User: The target is a DUF4031 domain-containing protein from Gammaproteobacteria.

Target sequence: MAVYIDSEGIRWRNRLWCHLVADSLSELHDFARRLGLKRQWFQDHGAYPHYDVTMTVREKALRLGAVDADRFTIVDRSRVLRRELLAQRAVWAERNLQEEVVP

Starting antibody Fv, with heavy (HC) and light (LC) chains each numbered sequentially: VH: QVQLVQSGAEVKKPGSSVKVSCKASGGEFSYSEFHWVRQAPGQGLEWIGRIYPYFGDTNYNQKFKGRATITADKSTSTAYMELSSLRSEDTAVYYCARFSSFGPGFKDYWGQGTLVTVSS VL: QIQLTQSPSSLSASVGDRVTITCSASSFVSKIYWYQQKPGKAPKAWIYYDDELQSGVPSRFSGSGSGTDYTLTISSLQPEDFATYYCHQSEDGILTFGGGTKVEIK

Predicted starting complex, target first:
Amino acid sequence: MAVYIDSEGIRWRNRLWCHLVADSLSELHDFARRLGLKRQWFQDHGAYPHYDVTMTVREKALRLGAVDADRFTIVDRSRVLRRELLAQRAVWAERNLQEEVVP
Amino acid sequence: QVQLVQSGAEVKKPGSSVKVSCKASGGEFSYSEFHWVRQAPGQGLEWIGRIYPYFGDTNYNQKFKGRATITADKSTSTAYMELSSLRSEDTAVYYCARFSSFGPGFKDYWGQGTLVTVSS
Amino acid sequence: QIQLTQSPSSLSASVGDRVTITCSASSFVSKIYWYQQKPGKAPKAWIYYDDELQSGVPSRFSGSGSGTDYTLTISSLQPEDFATYYCHQSEDGILTFGGGTKVEIK
């Protein structure tokens, strides 16, 4: 069970950014919280679910045990996360058809 | 710079099929997502479906399930949309769009559109 | 599928007017996008993630809302703002568009 980070260096709003993903959503969100990221910064609506982190936060992520990874690994893991997201949303939708409460 | 160039206008008879191409240049083809959106004359935008070329995964608007097929050829950086069993109400401009969803912010690139006319 | 209902379907306004367009979702959505389209042209992303302006979009545009109800506001309408505006969402990986709001010169 691992968390992965790249070194893409995408320029946006005068900073350089890279991507954080993991083997599962729970691992990703737990690690992101330890990095000080807010849950709302999670990018969950595109093809490749992830957090965007600055190159400074990348250094902290590596110290906390994130695995340095290439683009193939990041894309592959984000696809796994997407499948998990869609499965969770399907369970939520099913509960709303049969039950009032979704946690 | 990213450019999307679509195939030319088509005139088709009811019951036939059309295949529209969308050649991408600039940027990375395999790690993008490509959408097909149509617009009938005087009408709004209607999403047909999308493809993720790296893995070949597709999603479709339920309205087009069974009639639309979206594919991609990584070697030529070209996305395709085929619509079968054409009817007159399929007359529309068909757009391909590349959405960048991997990274901060949102970037959209659109092809020029392909007019498909279905008439007897 | 989540349906998006835009209101109004069209409006007439004068340069300088404040314009508000609404987009209501049939169920919860976490994020809404807005597109601008001019006649004969492809749409262009205008506002993403509810309230983030796309590069080059004037500050007179703003987005707001959450859950099922979202708005696009133009604080002081300019001649170049006459266009059709669409909301869209991609919850569950399935995209839907609102019916559009045509903003016309009065």

Expert: The structures and binding effects discussed here are all predictions rather than measurements.

User: How does changing HC glutamate 28 to tryptophan affect binding?

Expert: The variant is predicted to bind more weakly than the starting design, which stays the reference. HC Glu28 in CDR-H1 forms a salt bridge with target Arg71. Tryptophan cannot supply that charge, a plausible cause, though the variant has no reliable pose.

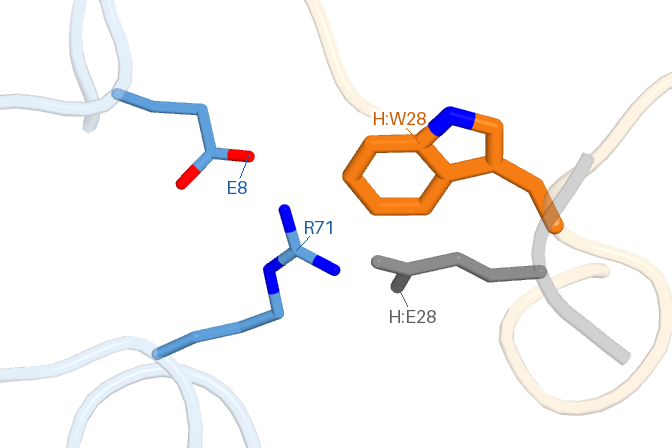
HC glutamate 28 (gray) to tryptophan (orange), with target Glu8 and Arg71 in blue. Dashes in these pictures mark polar contacts in a single prediction; the text follows the consensus of the predictions, so the two can differ.

User: With LC serine 90 changed to tyrosine, would the binder hold on more firmly?

Expert: No, less firmly, by prediction. LC Ser90 in CDR-L3 just grazes target His45. A large ring may not fit there, but the variant's placement is too uncertain to tell.

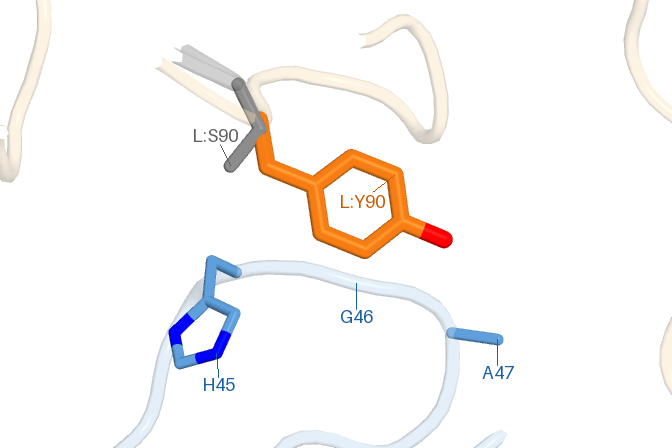
LC serine 90 to tyrosine, with target His45, Gly46 and Ala47.

User: Is the variant combining HC tyrosine 52 to glutamate and HC tyrosine 54 to valine a poorer binder?

Expert: No, it is a better predicted binder and becomes the reference. In CDR-H2, Tyr52 lies against target Ala47 and Arg82, hydrogen bonding to the latter. Glu52 lies against target Ala47 and Tyr48 and hydrogen bonds to Tyr48 instead. HC Tyr54 rests on target Val75, whereas the smaller valine only brushes target Tyr48. HC Glu33 also gains contact with target Gly46. Neither change can be credited alone.

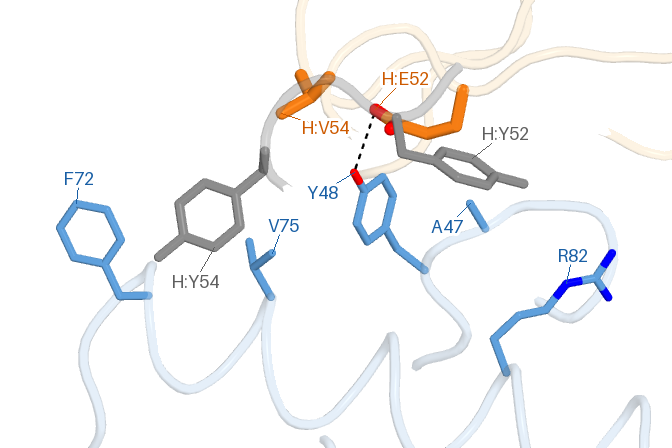
HC tyrosine 52 to glutamate and tyrosine 54 to valine, with target Ala47, Tyr48, Val75 and Arg82.

User: Any binding benefit from HC tyrosine 31 to phenylalanine?

Expert: No predicted benefit and no harm, so tyrosine stays. Both rings sit against target Tyr48 and Val75, and phenylalanine also reaches target Arg71. In this reference, the CDR-H1 ring seems to manage without its hydroxyl.

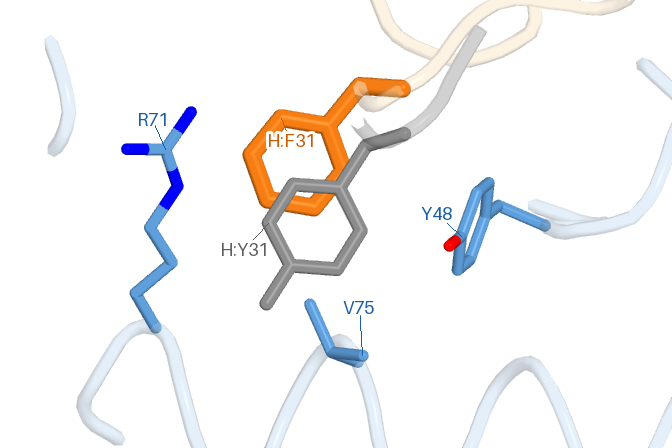
HC tyrosine 31 to phenylalanine, with target Tyr48, Arg71 and Val75.

User: Describe how the HC serine 101 to threonine variant binds.

Expert: It is modelled to bind about as the reference does, and is not kept. Ser101 in CDR-H3 leans on target Tyr48, while threonine skims target Ala47, Tyr48 and His50. HC Phe102 loses contact with that histidine. The extra methyl group apparently finds little to bury against.

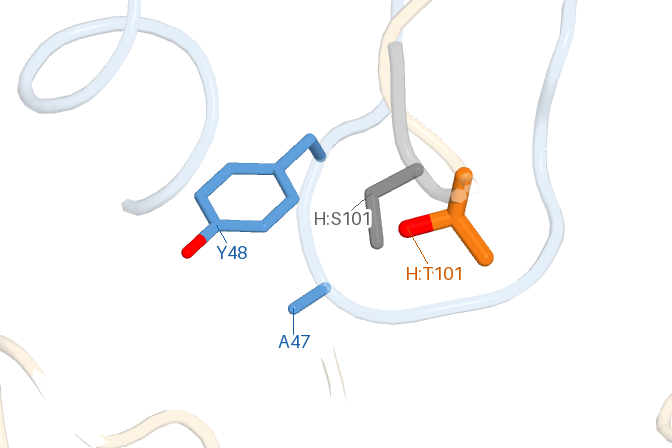
HC serine 101 to threonine, with target Ala47 and Tyr48.

User: Would HC aspartate 57 to lysine, together with LC serine 90 to aspartate, give a firmer hold?

Expert: No, the predicted hold is far weaker. In the reference, HC Asp57 forms a salt bridge with target Arg79, and LC Ser90 rests against target His45. Lysine would put a positive charge near that arginine, and aspartate at LC 90 may be costly to bury. Without a dependable pose or either change tried alone, the blame cannot be divided.

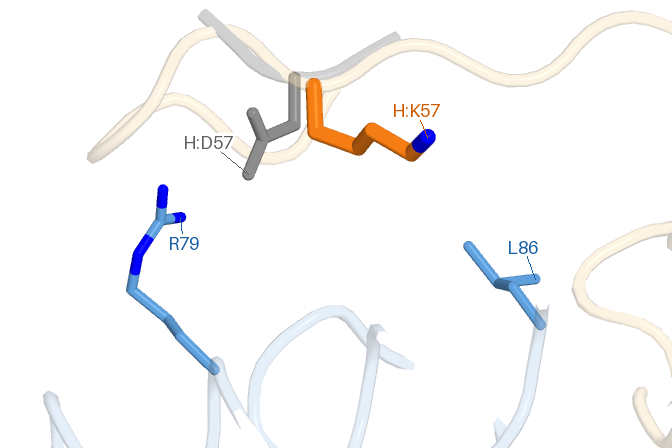
HC aspartate 57 to lysine, overlaid on the earlier design's pose, with target Arg79 and Leu86.

User: Is the LC aspartate 92 to glutamine variant a poorer binder?

Expert: No, it is computed to be equivalent, and the reference stands. Either side chain at this CDR-L3 position lies against target Arg89, which suggests the negative charge adds little.

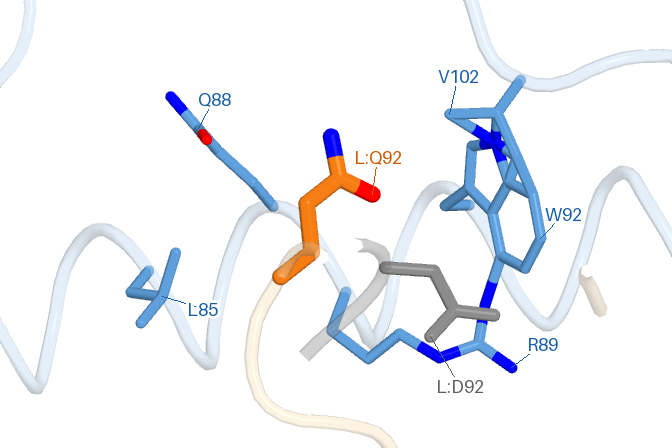
LC aspartate 92 to glutamine, the old binder overlaid on the new pose, with target Leu85, Gln88 and Arg89.

User: Any benefit from LC aspartate 92 to glycine?

Expert: Yes, a large predicted benefit, making this the reference. The contact with target Arg89 gives way to hydrogen bonds from the glycine backbone to target Arg82 and to the backbone of target Asp44. HC Phe55 gains contact with target Phe72, while HC Tyr31 leaves target Tyr48. Glycine's small size and flexibility probably let the loop approach in a way that aspartate and glutamine do not.

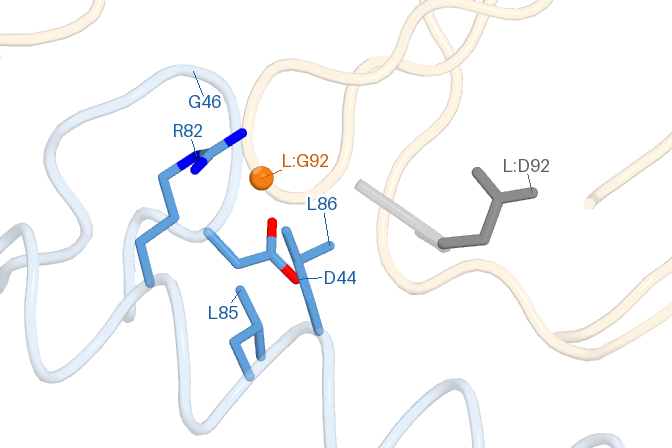
LC aspartate 92 to glycine, the old binder overlaid on the new pose, with target Asp44, Gly46 and Arg82.

User: How does HC tyrosine 31 to phenylalanine compare with this reference?

Expert: It is predicted to bind more weakly. Phenylalanine keeps tyrosine's contacts with target Arg71 and Val75 and adds target Tyr48, but HC Phe55 loses target Phe72. That contact arrives with LC Gly92, which may explain why the same change is harmless in the earlier reference.

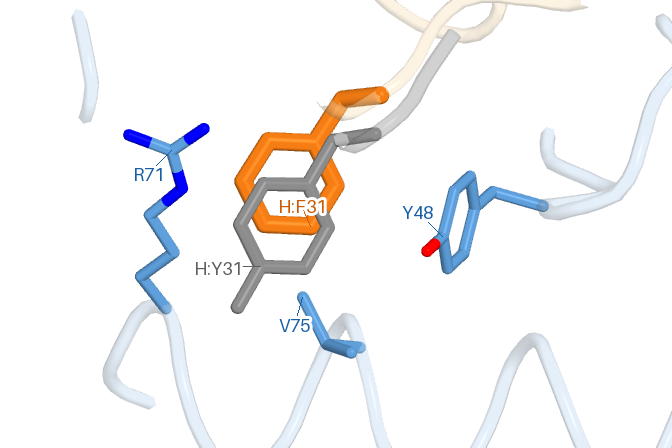
HC tyrosine 31 to phenylalanine, the old binder overlaid on the new pose, with target Tyr48, Arg71 and Val75.

User: Would HC phenylalanine 102 to tyrosine grip the target more firmly?

Expert: No, far less firmly in the prediction. Phe102 in CDR-H3 nestles among target His19, Tyr48, Ile74 and Val75. Tyrosine instead hydrogen bonds to target Glu8 and meets target His19 and Arg71, and the pose shifts. Some contacts form elsewhere, but losses include the HC Gly103 hydrogen bond to target His50 and the LC Glu91 salt bridge to target Arg89. The largely hydrophobic site seems unable to accommodate the hydroxyl.

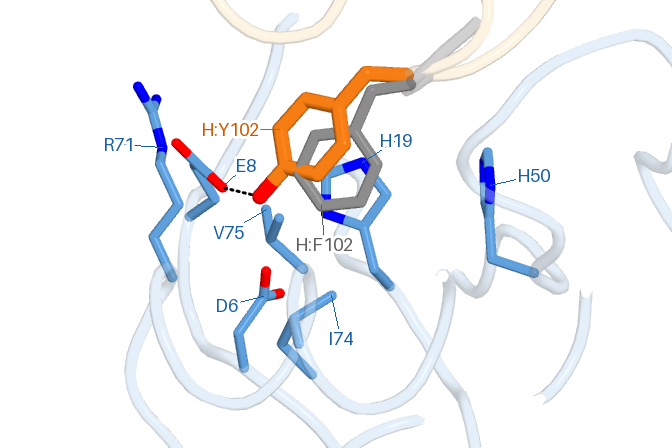
HC phenylalanine 102 to tyrosine, with target Glu8, His19, Arg71, Ile74 and Val75.

User: Does HC glutamate 33 to aspartate make a poorer binder?

Expert: No, an equivalent one by prediction, so glutamate remains. Glu33 in CDR-H1 contacts target Gly46 and Ala47, hydrogen bonding to the alanine's backbone. The shorter aspartate touches and hydrogen bonds to target Tyr48, apparently an even trade.

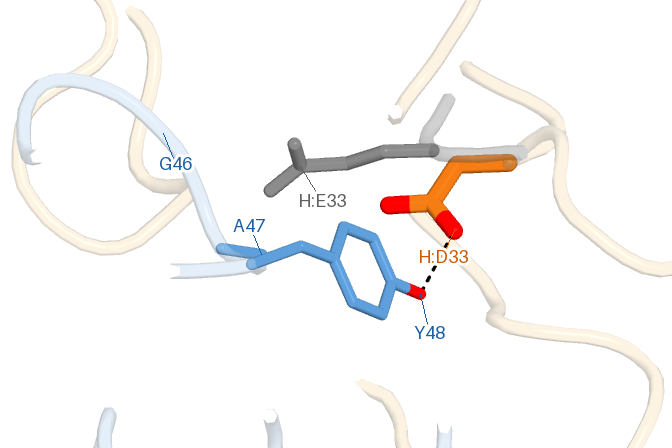
HC glutamate 33 to aspartate, with target Gly46, Ala47 and Tyr48.

User: Any gain from HC phenylalanine 55 to aspartate?

Expert: Neither gain nor harm is predicted, and the reference is unchanged. Phe55 in CDR-H2 covers target Phe72, Val75, Asp76 and Arg79 along a helix. Aspartate forms a salt bridge with that arginine, and further bridges join HC Glu52 to target Arg79 and Arg82, and HC Asp57 to target Arg82. However, HC Asn59, HC Gly103 and LC Gly92 each lose a hydrogen bond. Charge pairing seems to offset the lost packing and bonds.

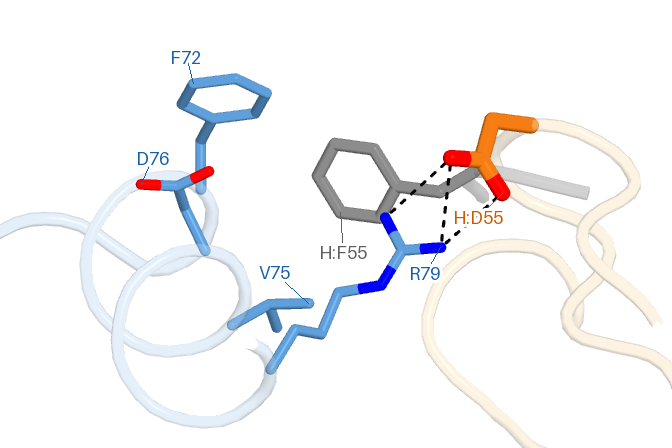
HC phenylalanine 55 to aspartate, with target Phe72, Val75, Asp76 and Arg79.

User: Describe binding with both HC glutamate 33 to aspartate and HC proline 104 to phenylalanine.

Expert: Predicted binding is far weaker than the reference's. HC Asp33 again trades target Gly46 and Ala47 for Tyr48. Pro104 in CDR-H3 sits on target strand residues Trp12, Trp17 and Asp52, whereas phenylalanine moves to target His19, Tyr48, His50 and Ile74. The pose shifts, and HC Phe102 loses much of its site to the new ring. Since the aspartate alone is neutral, replacing proline is the likely cause.

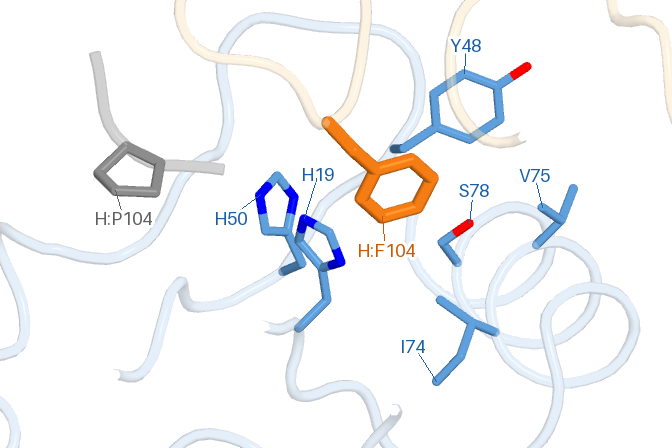
HC proline 104 to phenylalanine, the old binder overlaid on the new pose, with target His19, Tyr48, His50 and Ile74.

User: With HC serine 101 changed to methionine, would the hold be firmer?

Expert: Yes, it is modelled as firmer, and this variant becomes the reference. Serine here contacts target Gly46, while methionine reaches target Tyr48 and Val75. Its long, flexible side chain probably covers nonpolar surface that serine and threonine are too short to span.

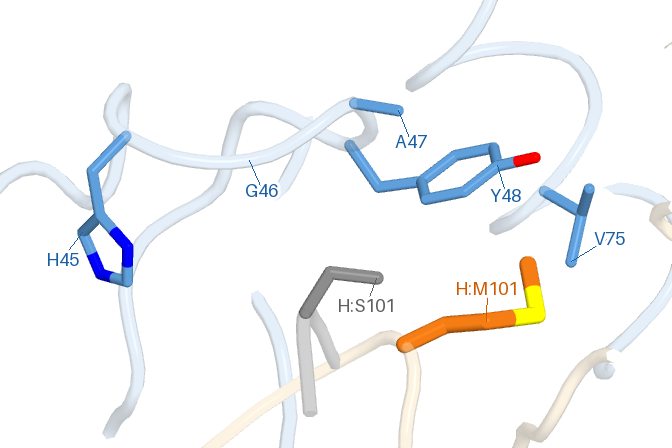
HC serine 101 to methionine, with target Gly46, Tyr48 and Val75.

User: Against this reference, is the HC glutamate 33 to aspartate variant a poorer binder?

Expert: No, it is predicted to be equivalent and is not carried forward. Glutamate now hydrogen bonds to target Tyr48, which aspartate hardly reaches. The contacts do not explain why losing that bond costs so little.

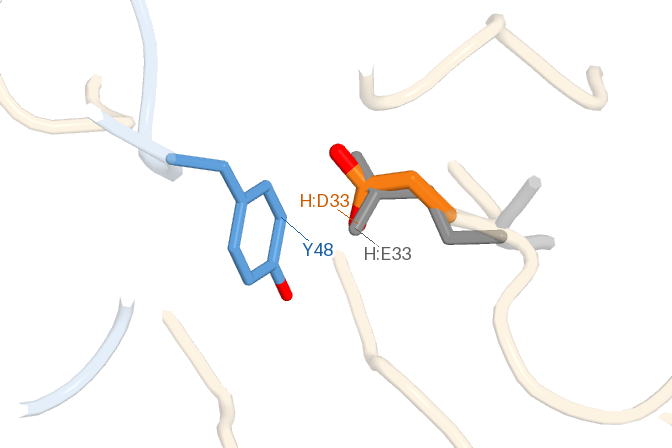
HC glutamate 33 to aspartate, with target Tyr48.

User: Which design is best overall?

Expert: The one carrying HC tyrosine 52 to glutamate, HC tyrosine 54 to valine, HC serine 101 to methionine and LC aspartate 92 to glycine. It is predicted to bind far better than the start, with a confidently modelled interface.

Its sequence: VH: QVQLVQSGAEVKKPGSSVKVSCKASGGEFSYSEFHWVRQAPGQGLEWIGRIEPVFGDTNYNQKFKGRATITADKSTSTAYMELSSLRSEDTAVYYCARFSMFGPGFKDYWGQGTLVTVSS VL: QIQLTQSPSSLSASVGDRVTITCSASSFVSKIYWYQQKPGKAPKAWIYYDDELQSGVPSRFSGSGSGTDYTLTISSLQPEDFATYYCHQSEGGILTFGGGTKVEIK

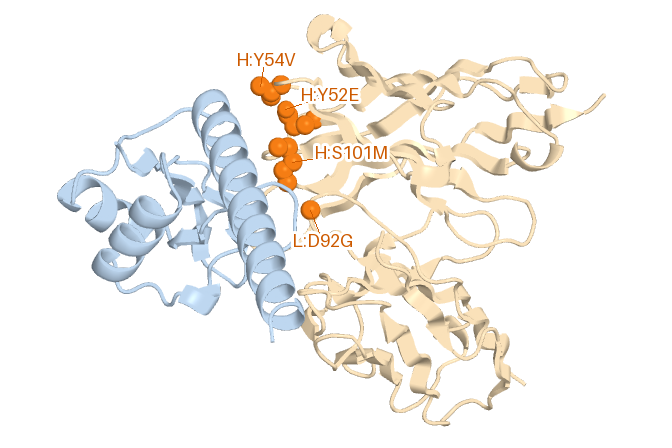
The whole final complex, with the target pale blue, the binder pale orange and side chains that differ from the start as orange spheres.

User: What does this target want from a binder?

Expert: The predictions favor a nonpolar CDR-H3: HC Met101 against target Tyr48 and Val75, HC Phe102 among target His19, Tyr48, Ile74 and Val75, and compact HC Pro104 on target Trp12 and Trp17. Around it, they favor acidic side chains at HC 28 and 57 facing target Arg71 and Arg79, and tyrosine at HC 31, which hydrogen bonds to target Asp6 in the final model. They also prefer HC Glu52 paired with Val54, and glycine at LC 92, whose backbone reaches target Arg82. HC 33 accepts either acid, and HC 55 either phenylalanine or aspartate.

They argue against tyrosine at HC 102, large rings at HC 28, HC 104 or LC 90, and combining HC Lys57 with LC Asp90.